# Antibody Fv substitutions against an Olsenella YafQ family toxin

The target is a type II toxin-antitoxin system YafQ family toxin from Olsenella.

Target sequence: MYRLSRTGQFDRDVKACLKRRWEGEALREAIAELANSDVTPIDARMRPHALSGEWKGYRAIHVPSKKLPPKDKWVLVYRVRGSELQLVRTGSHQIYQMK

Starting Fv, numbered sequentially along each chain: VH: QVQLVQSGAEVKKPGSSVKVSCKASGGTFSDLNISWVRQAPGQGLEWMGWIDLKFDVTNYAQKFQGRVIITADESSNTAYMELNSLKSEDTAVYYCAKSYLIFDSSTGFQTHVGIDIWGQGTMVTVSS VL: DIVLTQTPLSLPVSLGDQASISCRSSQSLLDSNGNDYLHWYLQKPGQSPKLLIYKASNRFSGVPDRFSGSGSGTDFTLKISRVEAEDLGVYFCSQEDKGPRATFGAGTKLELK

Computed backbone of the complex, before any changes:
Amino acid sequence: MYRLSRTGQFDRDVKACLKRRWEGEALREAIAELANSDVTPIDARMRPHALSGEWKGYRAIHVPSKKLPPKDKWVLVYRVRGSELQLVRTGSHQIYQMK
Amino acid sequence: QVQLVQSGAEVKKPGSSVKVSCKASGGTFSDLNISWVRQAPGQGLEWMGWIDLKFDVTNYAQKFQGRVIITADESSNTAYMELNSLKSEDTAVYYCAKSYLIFDSSTGFQTHVGIDIWGQGTMVTVSS
Amino acid sequence: DIVLTQTPLSLPVSLGDQASISCRSSQSLLDSNGNDYLHWYLQKPGQSPKLLIYKASNRFSGVPDRFSGSGSGTDFTLKISRVEAEDLGVYFCSQEDKGPRATFGAGTKLELK
């Protein structure tokens, strides 16, 4: 299991997602799966992928919400460094334009 | 400053269960990572398991897997450790403890590393 | 699981002595970022453990500078430059190489001769 780390911006992103009534349990479950991804591959439903451009070196998943937000609208940006899984950003695809 | 206050000492019979409480104050409960660590009389420290309260992620030591359940109640700022099928070898002081949250100013990341605040301990005696 | 071996298990000293405690890990604790997730604790008689050193060499807040941690990978050392009466007790090393999953060394009892 990776050691989880996060920024203040990630925490603010989570608060914004929850204020929009996005399904917090879906996020929690996705993060739990990420934490275990050193031994268990991430489920293909989350569509893990590498990012490019100004996000080079980062990865993203889609948080598998049931209803809110609609399918594929919730992304989570992370990076693995050593034994640490770094939670960077989460929200709509607009987070890719907000460094 | 976070403080951890545990429930009082307990005497149990073999085969029973114990549930120790750990009430946190002086911080944001959901930001805590809580470990449970026990110490048999005259012995060393033994890590039992852990909970990340923000993401509700748990991990248990293999020795206790299937016997230990770690839970939390945010409304009361209290974490719990339940140990089932007690044996005389489970006689120990049980500690709850929180991870040290360190901030890396060069990267902006914060990570839980080690244990900085310990509860006072709860003696659990298992005897017939 | 990662095993931590502490030596010595008992360390008799006189006040003012230097003291050195070893912790050896069965696997390297050094990650690819250069971090060693090895920590040191002191447990005084009748008390809960207290954090002294985190990540091999970082003194915790309020810990006197006579305490220092060193080492990397598999071999780690805690040094006390001048032992004081308040330093007596049992010292434990601990590792967190695999995230939340931790183990402790058996402890080293620092005691008066």
């Amino acid at each position: 299991m990776y050691r989880l780390s996060r920024t203040g911006q990630f925490d603010r992103d989570v608060k914004a997602c929850l204020k929009r009534r996005w399904e917090g349990e879906a996020l929690r479950e996705a993060i739990a799966e990420l934490a275990n991804s050193d031994v268990t591959p991430i489920d293909a439903r989350m569509r893990p992928h590498a990012l490019s451009g100004e996000w080079k070196g980062y990865r993203a998943i889609h948080v598998p919400s049931k209803k809110l937000p609609p399918k594929d609208k919730w992304v989570l940006v992370y990076r693995v460094r050593g034994s640490e899984l770094q939670l960077v950003r989460t929200g709509s695809h607009q987070i890719y334009q907000m460094k | 400053q976070v403080q951890l206050v545990q429930s009082g000492a307990e005497v149990k019979k073999p085969g029973s269960s114990v549930k120790v409480s750990c009430k946190a104050s002086g911080g944001t409960f959901s930001d805590l990572n809580i470990s449970w660590v026990r110490q048999a009389p005259g012995q060393g420290l033994e890590w039992m398991g852990w909970i990340d309260l923000k993401f509700d992620v748990t991990n248990y030591a293999q020795k206790f897997q299937g016997r230990v359940i770690i839970t939390a109640d945010e409304s009361s700022n209290t974490a719990y450790m339940e140990l089932n099928s007690l044996k005389s070898e489970d006689t120990a002081v049980y500690y709850c403890a929180k991870s040290y949250l360190i901030f890396d100013s060069s990267t902006g990341f914060q990570t839980h590393v080690g244990i900085d605040i310990w509860g006072q301990g709860t003696m659990v005696t298992v005897s017939s | 699981d990662i095993v931590l071996t502490q030596t010595p298990l008992s360390l008799p000293v006189s006040l003012g002595d230097q003291a050195s405690i070893s912790c050896r890990s069965s696997q390297s604790l050094l990650d690819s970022n250069g971090n060693d997730y090895l920590h040191w604790y002191l447990q005084k008689p009748g008390q809960s453990p207290k954090l002294l050193i985190y990540k091999a060499s970082n003194r915790f807040s309020g810990v006197p500078d006579r305490f220092s941690g060193s080492g990397s990978g598999t071999d780690f050392t805690l040094k006390i430059s001048r032992v004081e009466a308040e330093d007596l007790g049992v010292y434990f090393c601990s590792q967190e190489d695999k995230g939340p999953r931790a183990t402790f060394g058996a402890g080293t009892k620092l005691e008066l001769k």

All structures here are modeled, and every effect on binding is a prediction rather than a measurement.

## Heavy-chain Tyr112

The variant with tyrosine in place of heavy-chain His112 is predicted to bind less tightly than the incumbent, the starting design. Either ring only grazes target Arg3 and Arg6, but heavy-chain Gln110 stops packing against that Arg6. The larger ring may disturb its neighbors in CDR-H3.

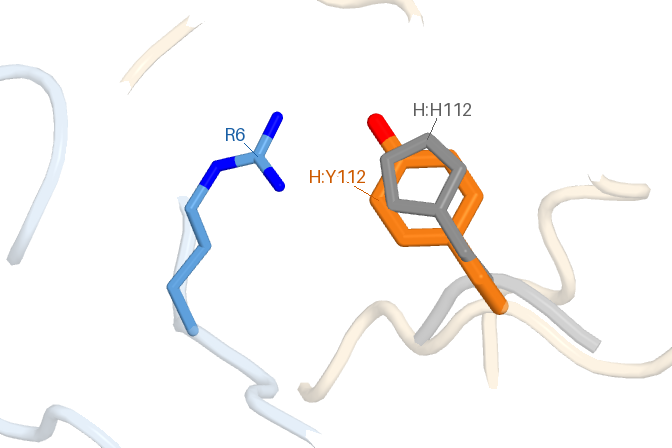
Tyrosine (orange) in place of heavy-chain His112 (gray), with target Arg6 (blue). These views use one predicted model apiece and draw its polar contacts as dashes; the description keeps to bonds found in a majority of the models.

## Light-chain Ser31, Ser33 and Arg100

My read on serines in place of light-chain Asp31 and Asn33, with arginine in place of Pro100: probably a loss in predicted affinity. The serines give up packing on target Gly82 and Arg81, while arginine keeps proline's contact with target Met1. Heavy-chain Asp31 also loses its salt bridge to target Arg6. No single substitution can be blamed.

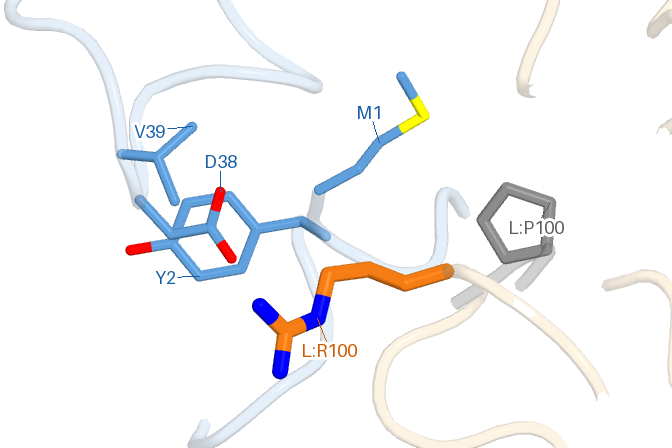
Arginine in place of light-chain Pro100, with target Met1 and Tyr2.

## Light-chain Gly31

With glycine in place of light-chain Asp31, the binder is expected to rank below the incumbent. This CDR-L1 aspartate rests against Gly82 in a target loop, whereas glycine has no side chain and makes no lasting contact, suggesting that this loop contact matters.

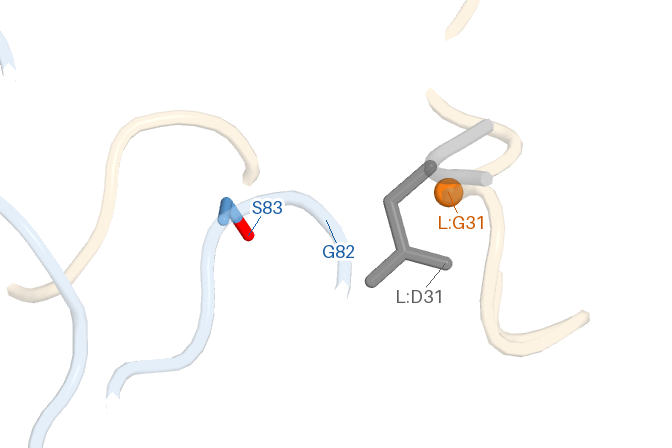
Glycine in place of light-chain Asp31, with target Gly82 and Ser83.

## Heavy-chain Asp109

Predicted affinity with aspartate in place of heavy-chain Phe109 stands below the incumbent's. This CDR-H3 ring lies across target Ser5, Arg6, Thr7, Gln86 and Val88. Aspartate instead forms a salt bridge to target Arg81 and a hydrogen bond to Gln86, apparently too little to repay the lost packing.

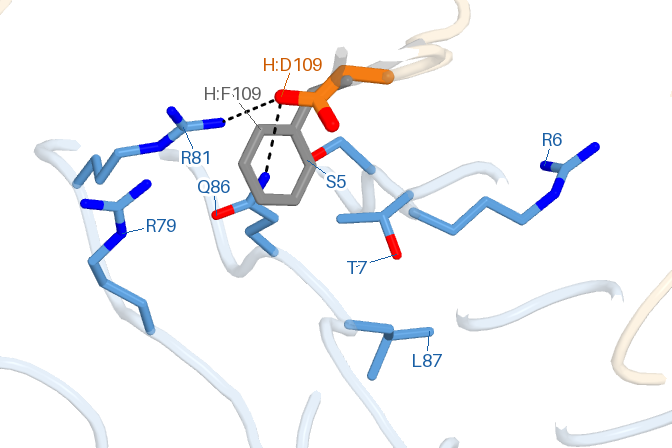
Aspartate in place of heavy-chain Phe109, with target Ser5, Arg81 and Gln86.

## Heavy-chain Trp109

The modeled complex with tryptophan in place of heavy-chain Phe109 is far weaker than the incumbent's. The larger ring may not fit where phenylalanine lies, but no reliable binding geometry emerges to confirm that.

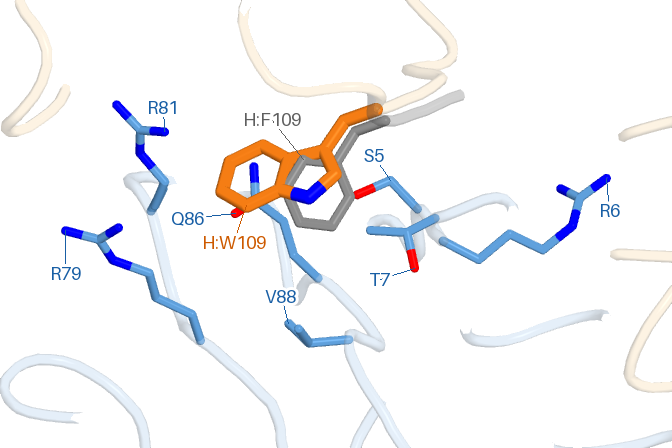
Tryptophan in place of heavy-chain Phe109, with target Ser5, Arg6 and Gln86.

## Heavy-chain Leu55

My read on leucine in place of heavy-chain Phe55: probably a loss in predicted affinity. This CDR-H2 phenylalanine covers a hydrophobic patch formed by target Leu4, Ile31 and Leu87, of which leucine reaches only Ile31. The salt bridge to target Arg6 also passes from heavy-chain Asp31 to Asp52. The patch seems to need the breadth of the ring.

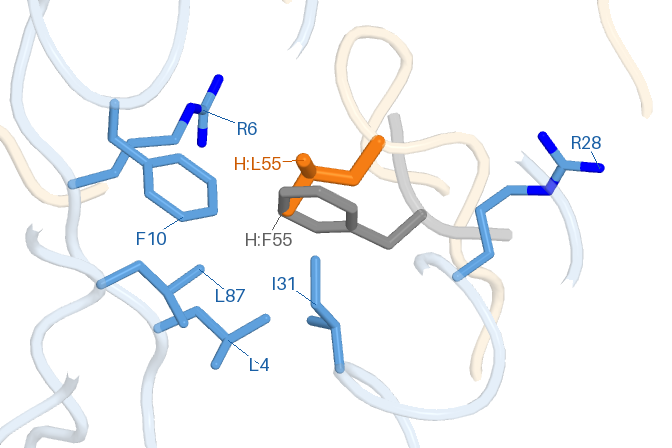
Leucine in place of heavy-chain Phe55, with target Leu4, Ile31 and Leu87.

## Heavy-chain Gln108 and Asn111, light-chain Trp37

With glutamine in place of heavy-chain Gly108, asparagine in place of heavy-chain Thr111 and tryptophan in place of light-chain Tyr37, the binder is predicted to rank far below the incumbent. In the incumbent, the glycine skims target residues 6 to 8, the threonine and tyrosine both touch target Arg3, and the threonine hydrogen-bonds to target Glu84. Added bulk could crowd this region, but the variant's placement is too uncertain to tell.

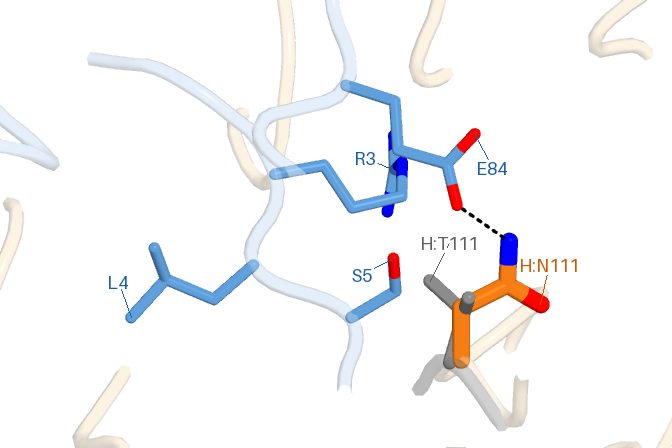
Asparagine in place of heavy-chain Thr111, with target Arg3, Ser5 and Glu84.

## Heavy-chain Leu57

Computed affinity with leucine in place of heavy-chain Val57 stands far above the incumbent's. This CDR-H2 valine touches target Met1 and Ala32. Leucine keeps the contact with Ala32, on a helix, while heavy-chain Trp50 now meets Met1. The longer side chain may let these nonpolar surfaces settle together, though the contacts change little for so large a gain. This variant becomes the incumbent.

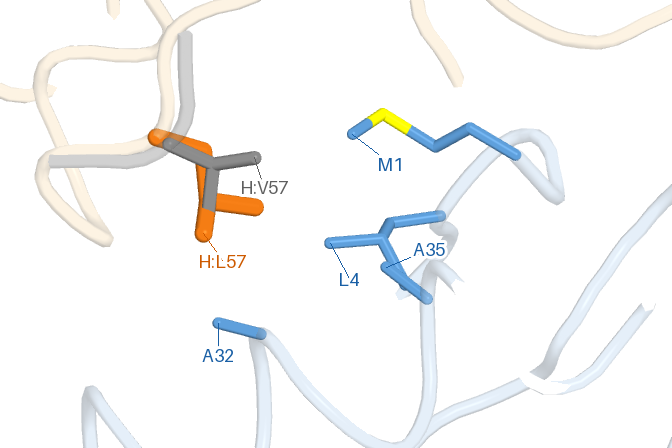
Leucine in place of heavy-chain Val57, with target Met1, Ala32 and Ala35.

## Light-chain Leu97

The modeled complex with leucine in place of light-chain Asp97 is about as tight as the incumbent's. Both residues merely brush target Arg3 from CDR-L3, and leucine also grazes target Ser83. Light-chain Asn33 gains packing on target Arg81 while heavy-chain Asp31 loses its salt bridge to target Arg6, changes that may cancel. Aspartate stays.

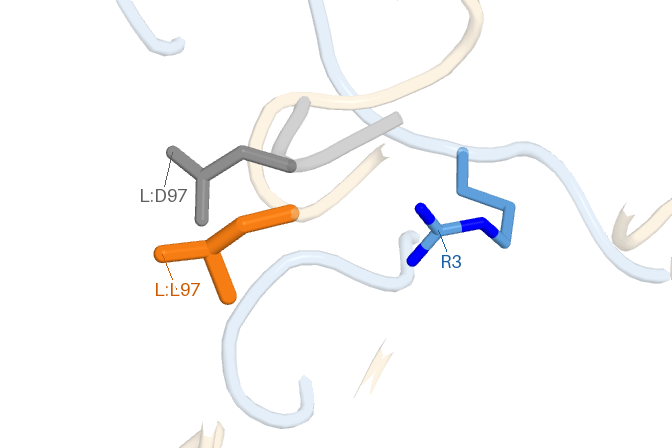
Leucine in place of light-chain Asp97, with target Arg3.

## Heavy-chain Leu33, Tyr103 and Leu109

My read on leucine in place of Asn33, tyrosine in place of Phe103 and leucine in place of Phe109, all heavy-chain: probably a gain in predicted affinity. Positions 33 and 103 make no lasting target contact before or after. Leu109 keeps the ring's packing on target Ser5, Arg6 and Gln86 but gives up Thr7 and Val88, and heavy-chain Phe55 loses contact with target Phe10.

A smaller nonpolar side chain thus seems sufficient at 109, but the contacts do not explain the gain, and no substitution can take sole credit. All three join heavy-chain Leu57 in the new incumbent.

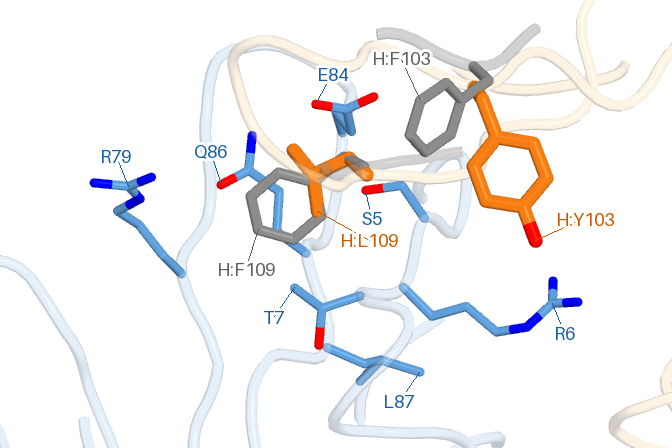
Leucine in place of heavy-chain Phe109 and tyrosine in place of Phe103, with target Ser5, Arg6 and Gln86.

## Heavy-chain Ala53, Pro105 and Tyr112

With alanine in place of heavy-chain Leu53, proline in place of Ser105 and tyrosine in place of His112, the binder is expected to rank below the incumbent. Positions 53 and 105 have no stable hold on the target in either form. Histidine skims target Arg3 and Leu4, whereas tyrosine hydrogen-bonds to Arg6. Meanwhile light-chain Asp31 loses its packing on target Gly82 and Ser83 and its bond to the Ser83 backbone, which may outweigh the new bond.

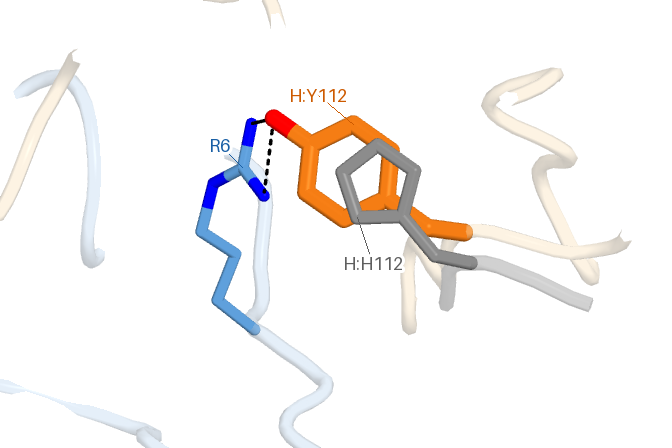
Tyrosine in place of heavy-chain His112, with target Arg6.

## Light-chain Tyr102

Predicted affinity with tyrosine in place of light-chain Ala102 stands about level with the incumbent's. Neither CDR-L3 residue engages the target, which probably explains the tolerance. Light-chain Gly99 gains a backbone hydrogen bond with target Met1, and heavy-chain Thr111 loses packing on target Arg3. Alanine stays.

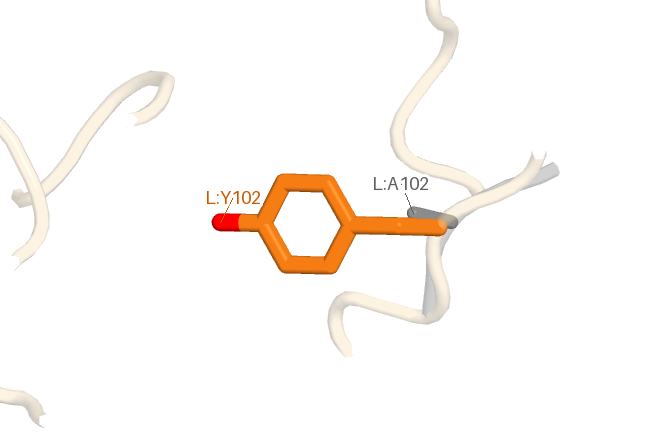
Tyrosine in place of light-chain Ala102, with no target residue near enough to draw.

## Heavy-chain Tyr112 alone

The modeled complex with only tyrosine in place of heavy-chain His112 is less tight than the incumbent's. Tyrosine keeps histidine's glancing contacts with target Arg3 and Leu4 and adds one with Arg6. The substitution is therefore unfavorable by itself in this background too, though the contacts do not show why.

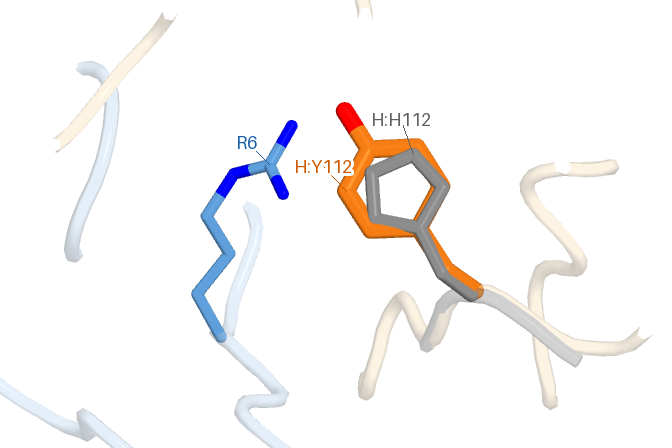
Tyrosine in place of heavy-chain His112, beside target Arg6.

## Heavy-chain Trp112

My read on tryptophan in place of heavy-chain His112: probably a large loss in predicted affinity. Where histidine only skims target Arg3 and Leu4, tryptophan hydrogen-bonds to both. However, heavy-chain Leu109 and Thr111 lose their packing on target Ser5, and Thr111 also comes off target Arg3. As with tyrosine, extra bulk may unsettle the way CDR-H3 lies along this target strand.

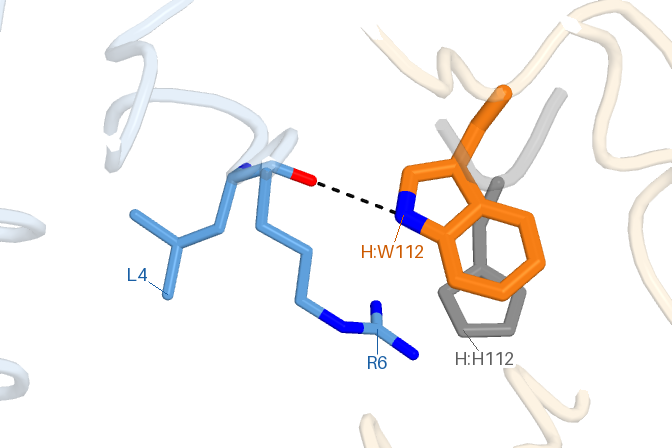
Tryptophan in place of heavy-chain His112, with target Leu4 and Arg6.

## Heavy-chain Ser110

With serine in place of heavy-chain Gln110, the binder is expected to rank alongside the incumbent. Both residues pair with target Arg6 through a hydrogen bond between backbones, so shortening the side chain plausibly costs little. Glutamine stays.

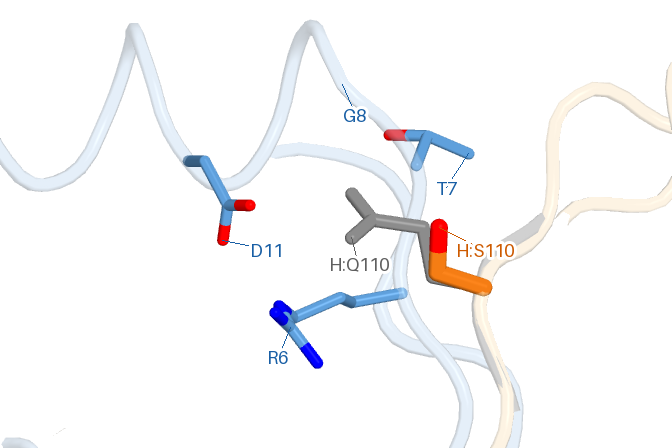
Serine in place of heavy-chain Gln110, with target Arg6, Thr7 and Gly8.

## Light-chain Ser31

Computed affinity with serine in place of light-chain Asp31 stands below the incumbent's. Aspartate here rests on target Gly82 and Ser83 and hydrogen-bonds to both the backbone and side chain of Ser83. Serine, shorter and uncharged, keeps none of this, and heavy-chain Thr111 loses its bond to target Glu84. New contacts, including a bond from the light-chain Asp97 backbone to target Ser83, apparently fail to compensate.

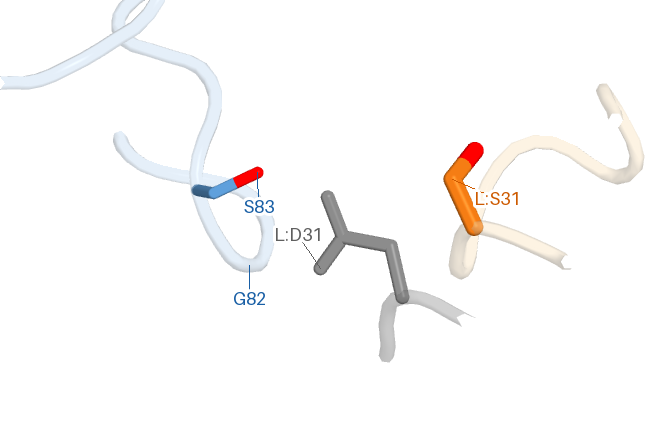
Serine in place of light-chain Asp31, with target Gly82 and Ser83.

## Heavy-chain Tyr112 and Leu115, light-chain Tyr102

This variant has tyrosine in place of heavy-chain His112, leucine in place of heavy-chain Ile115 and tyrosine in place of light-chain Ala102. Its modeled complex is far less tight than the incumbent's. Tyr112 brushes target Arg6 instead of Arg3 and Leu4, and the other two positions make no lasting contact either way. Heavy-chain Thr111 loses target Arg3 and Glu84, and light-chain Asp31 loses target Gly82. These indirect losses may explain the drop, but each substitution's share is unknown.

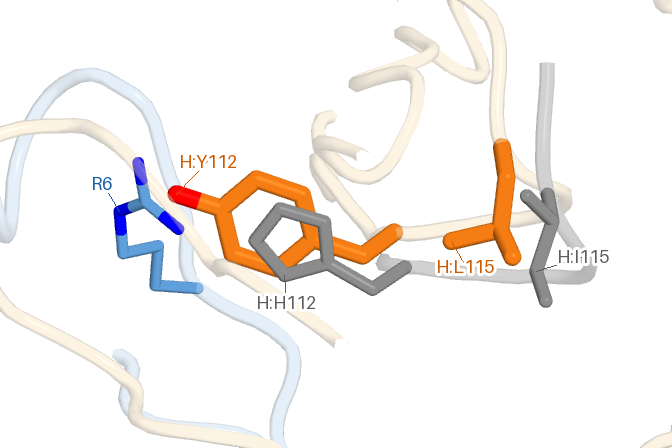
Tyrosine in place of heavy-chain His112 and leucine in place of Ile115, with target Arg6.

## Aspartate in place of heavy-chain Leu109

My read on aspartate in place of heavy-chain Leu109: probably a large loss in predicted affinity. Packing on target Ser5, Arg6 and Gln86 again gives way to a salt bridge with Arg81 and a hydrogen bond with Gln86. The carboxylate also sits near the negative charge of target Glu84, which loses its bond to heavy-chain Thr111. Both aspartate variants suggest that nonpolar coverage is worth more here than charge pairing.

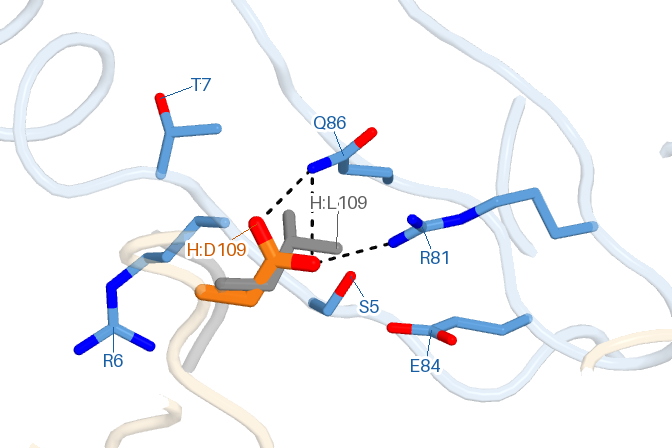
Aspartate in place of heavy-chain Leu109, with target Arg81, Glu84 and Gln86.

## Heavy-chain Leu33, Leu57, Tyr103 and Leu109 together

The best design overall carries these four substitutions and an unchanged light chain. It is predicted to bind far better than the start, with a confidently modeled interface.

Final Fv: VH: QVQLVQSGAEVKKPGSSVKVSCKASGGTFSDLLISWVRQAPGQGLEWMGWIDLKFDLTNYAQKFQGRVIITADESSNTAYMELNSLKSEDTAVYYCAKSYLIYDSSTGLQTHVGIDIWGQGTMVTVSS VL: DIVLTQTPLSLPVSLGDQASISCRSSQSLLDSNGNDYLHWYLQKPGQSPKLLIYKASNRFSGVPDRFSGSGSGTDFTLKISRVEAEDLGVYFCSQEDKGPRATFGAGTKLELK

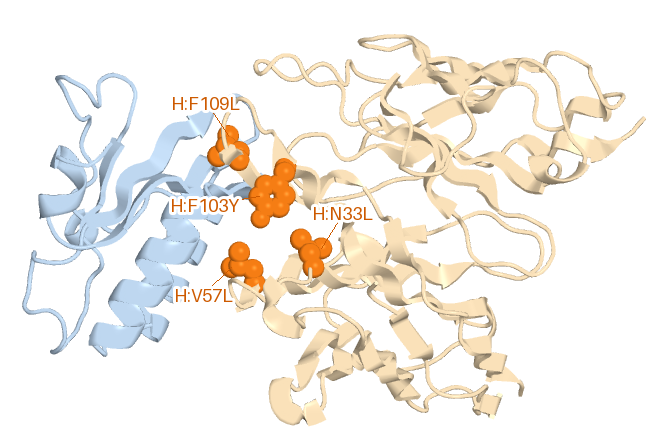
The whole final complex, with the target pale blue, the binder pale orange and the substituted side chains as orange spheres.

The predictions favor nonpolar side chains of the proper size at three heavy-chain positions. Phenylalanine at 55 covers target Leu4, Ile31 and Leu87. Leucine at 57, against target Ala32, gives the only gain traced to a single substitution. Leucine or phenylalanine at 109 lies on target Ser5, Arg6 and Gln86.

They also favor keeping the polar anchors: heavy-chain Thr111 bonded to target Glu84, the backbone of heavy-chain residue 110 paired with target Arg6, and light-chain Asp31 on the target loop at Gly82 and Ser83. Heavy-chain Ser110 and light-chain Leu97 and Tyr102 are each tolerated alone, without predicted benefit.

They disfavor aspartate or tryptophan at heavy-chain 109, leucine at heavy-chain 55, rings larger than histidine at heavy-chain 112, and glycine or serine at light-chain 31. In these models, a new hydrogen bond or salt bridge repeatedly fails to make up for lost packing.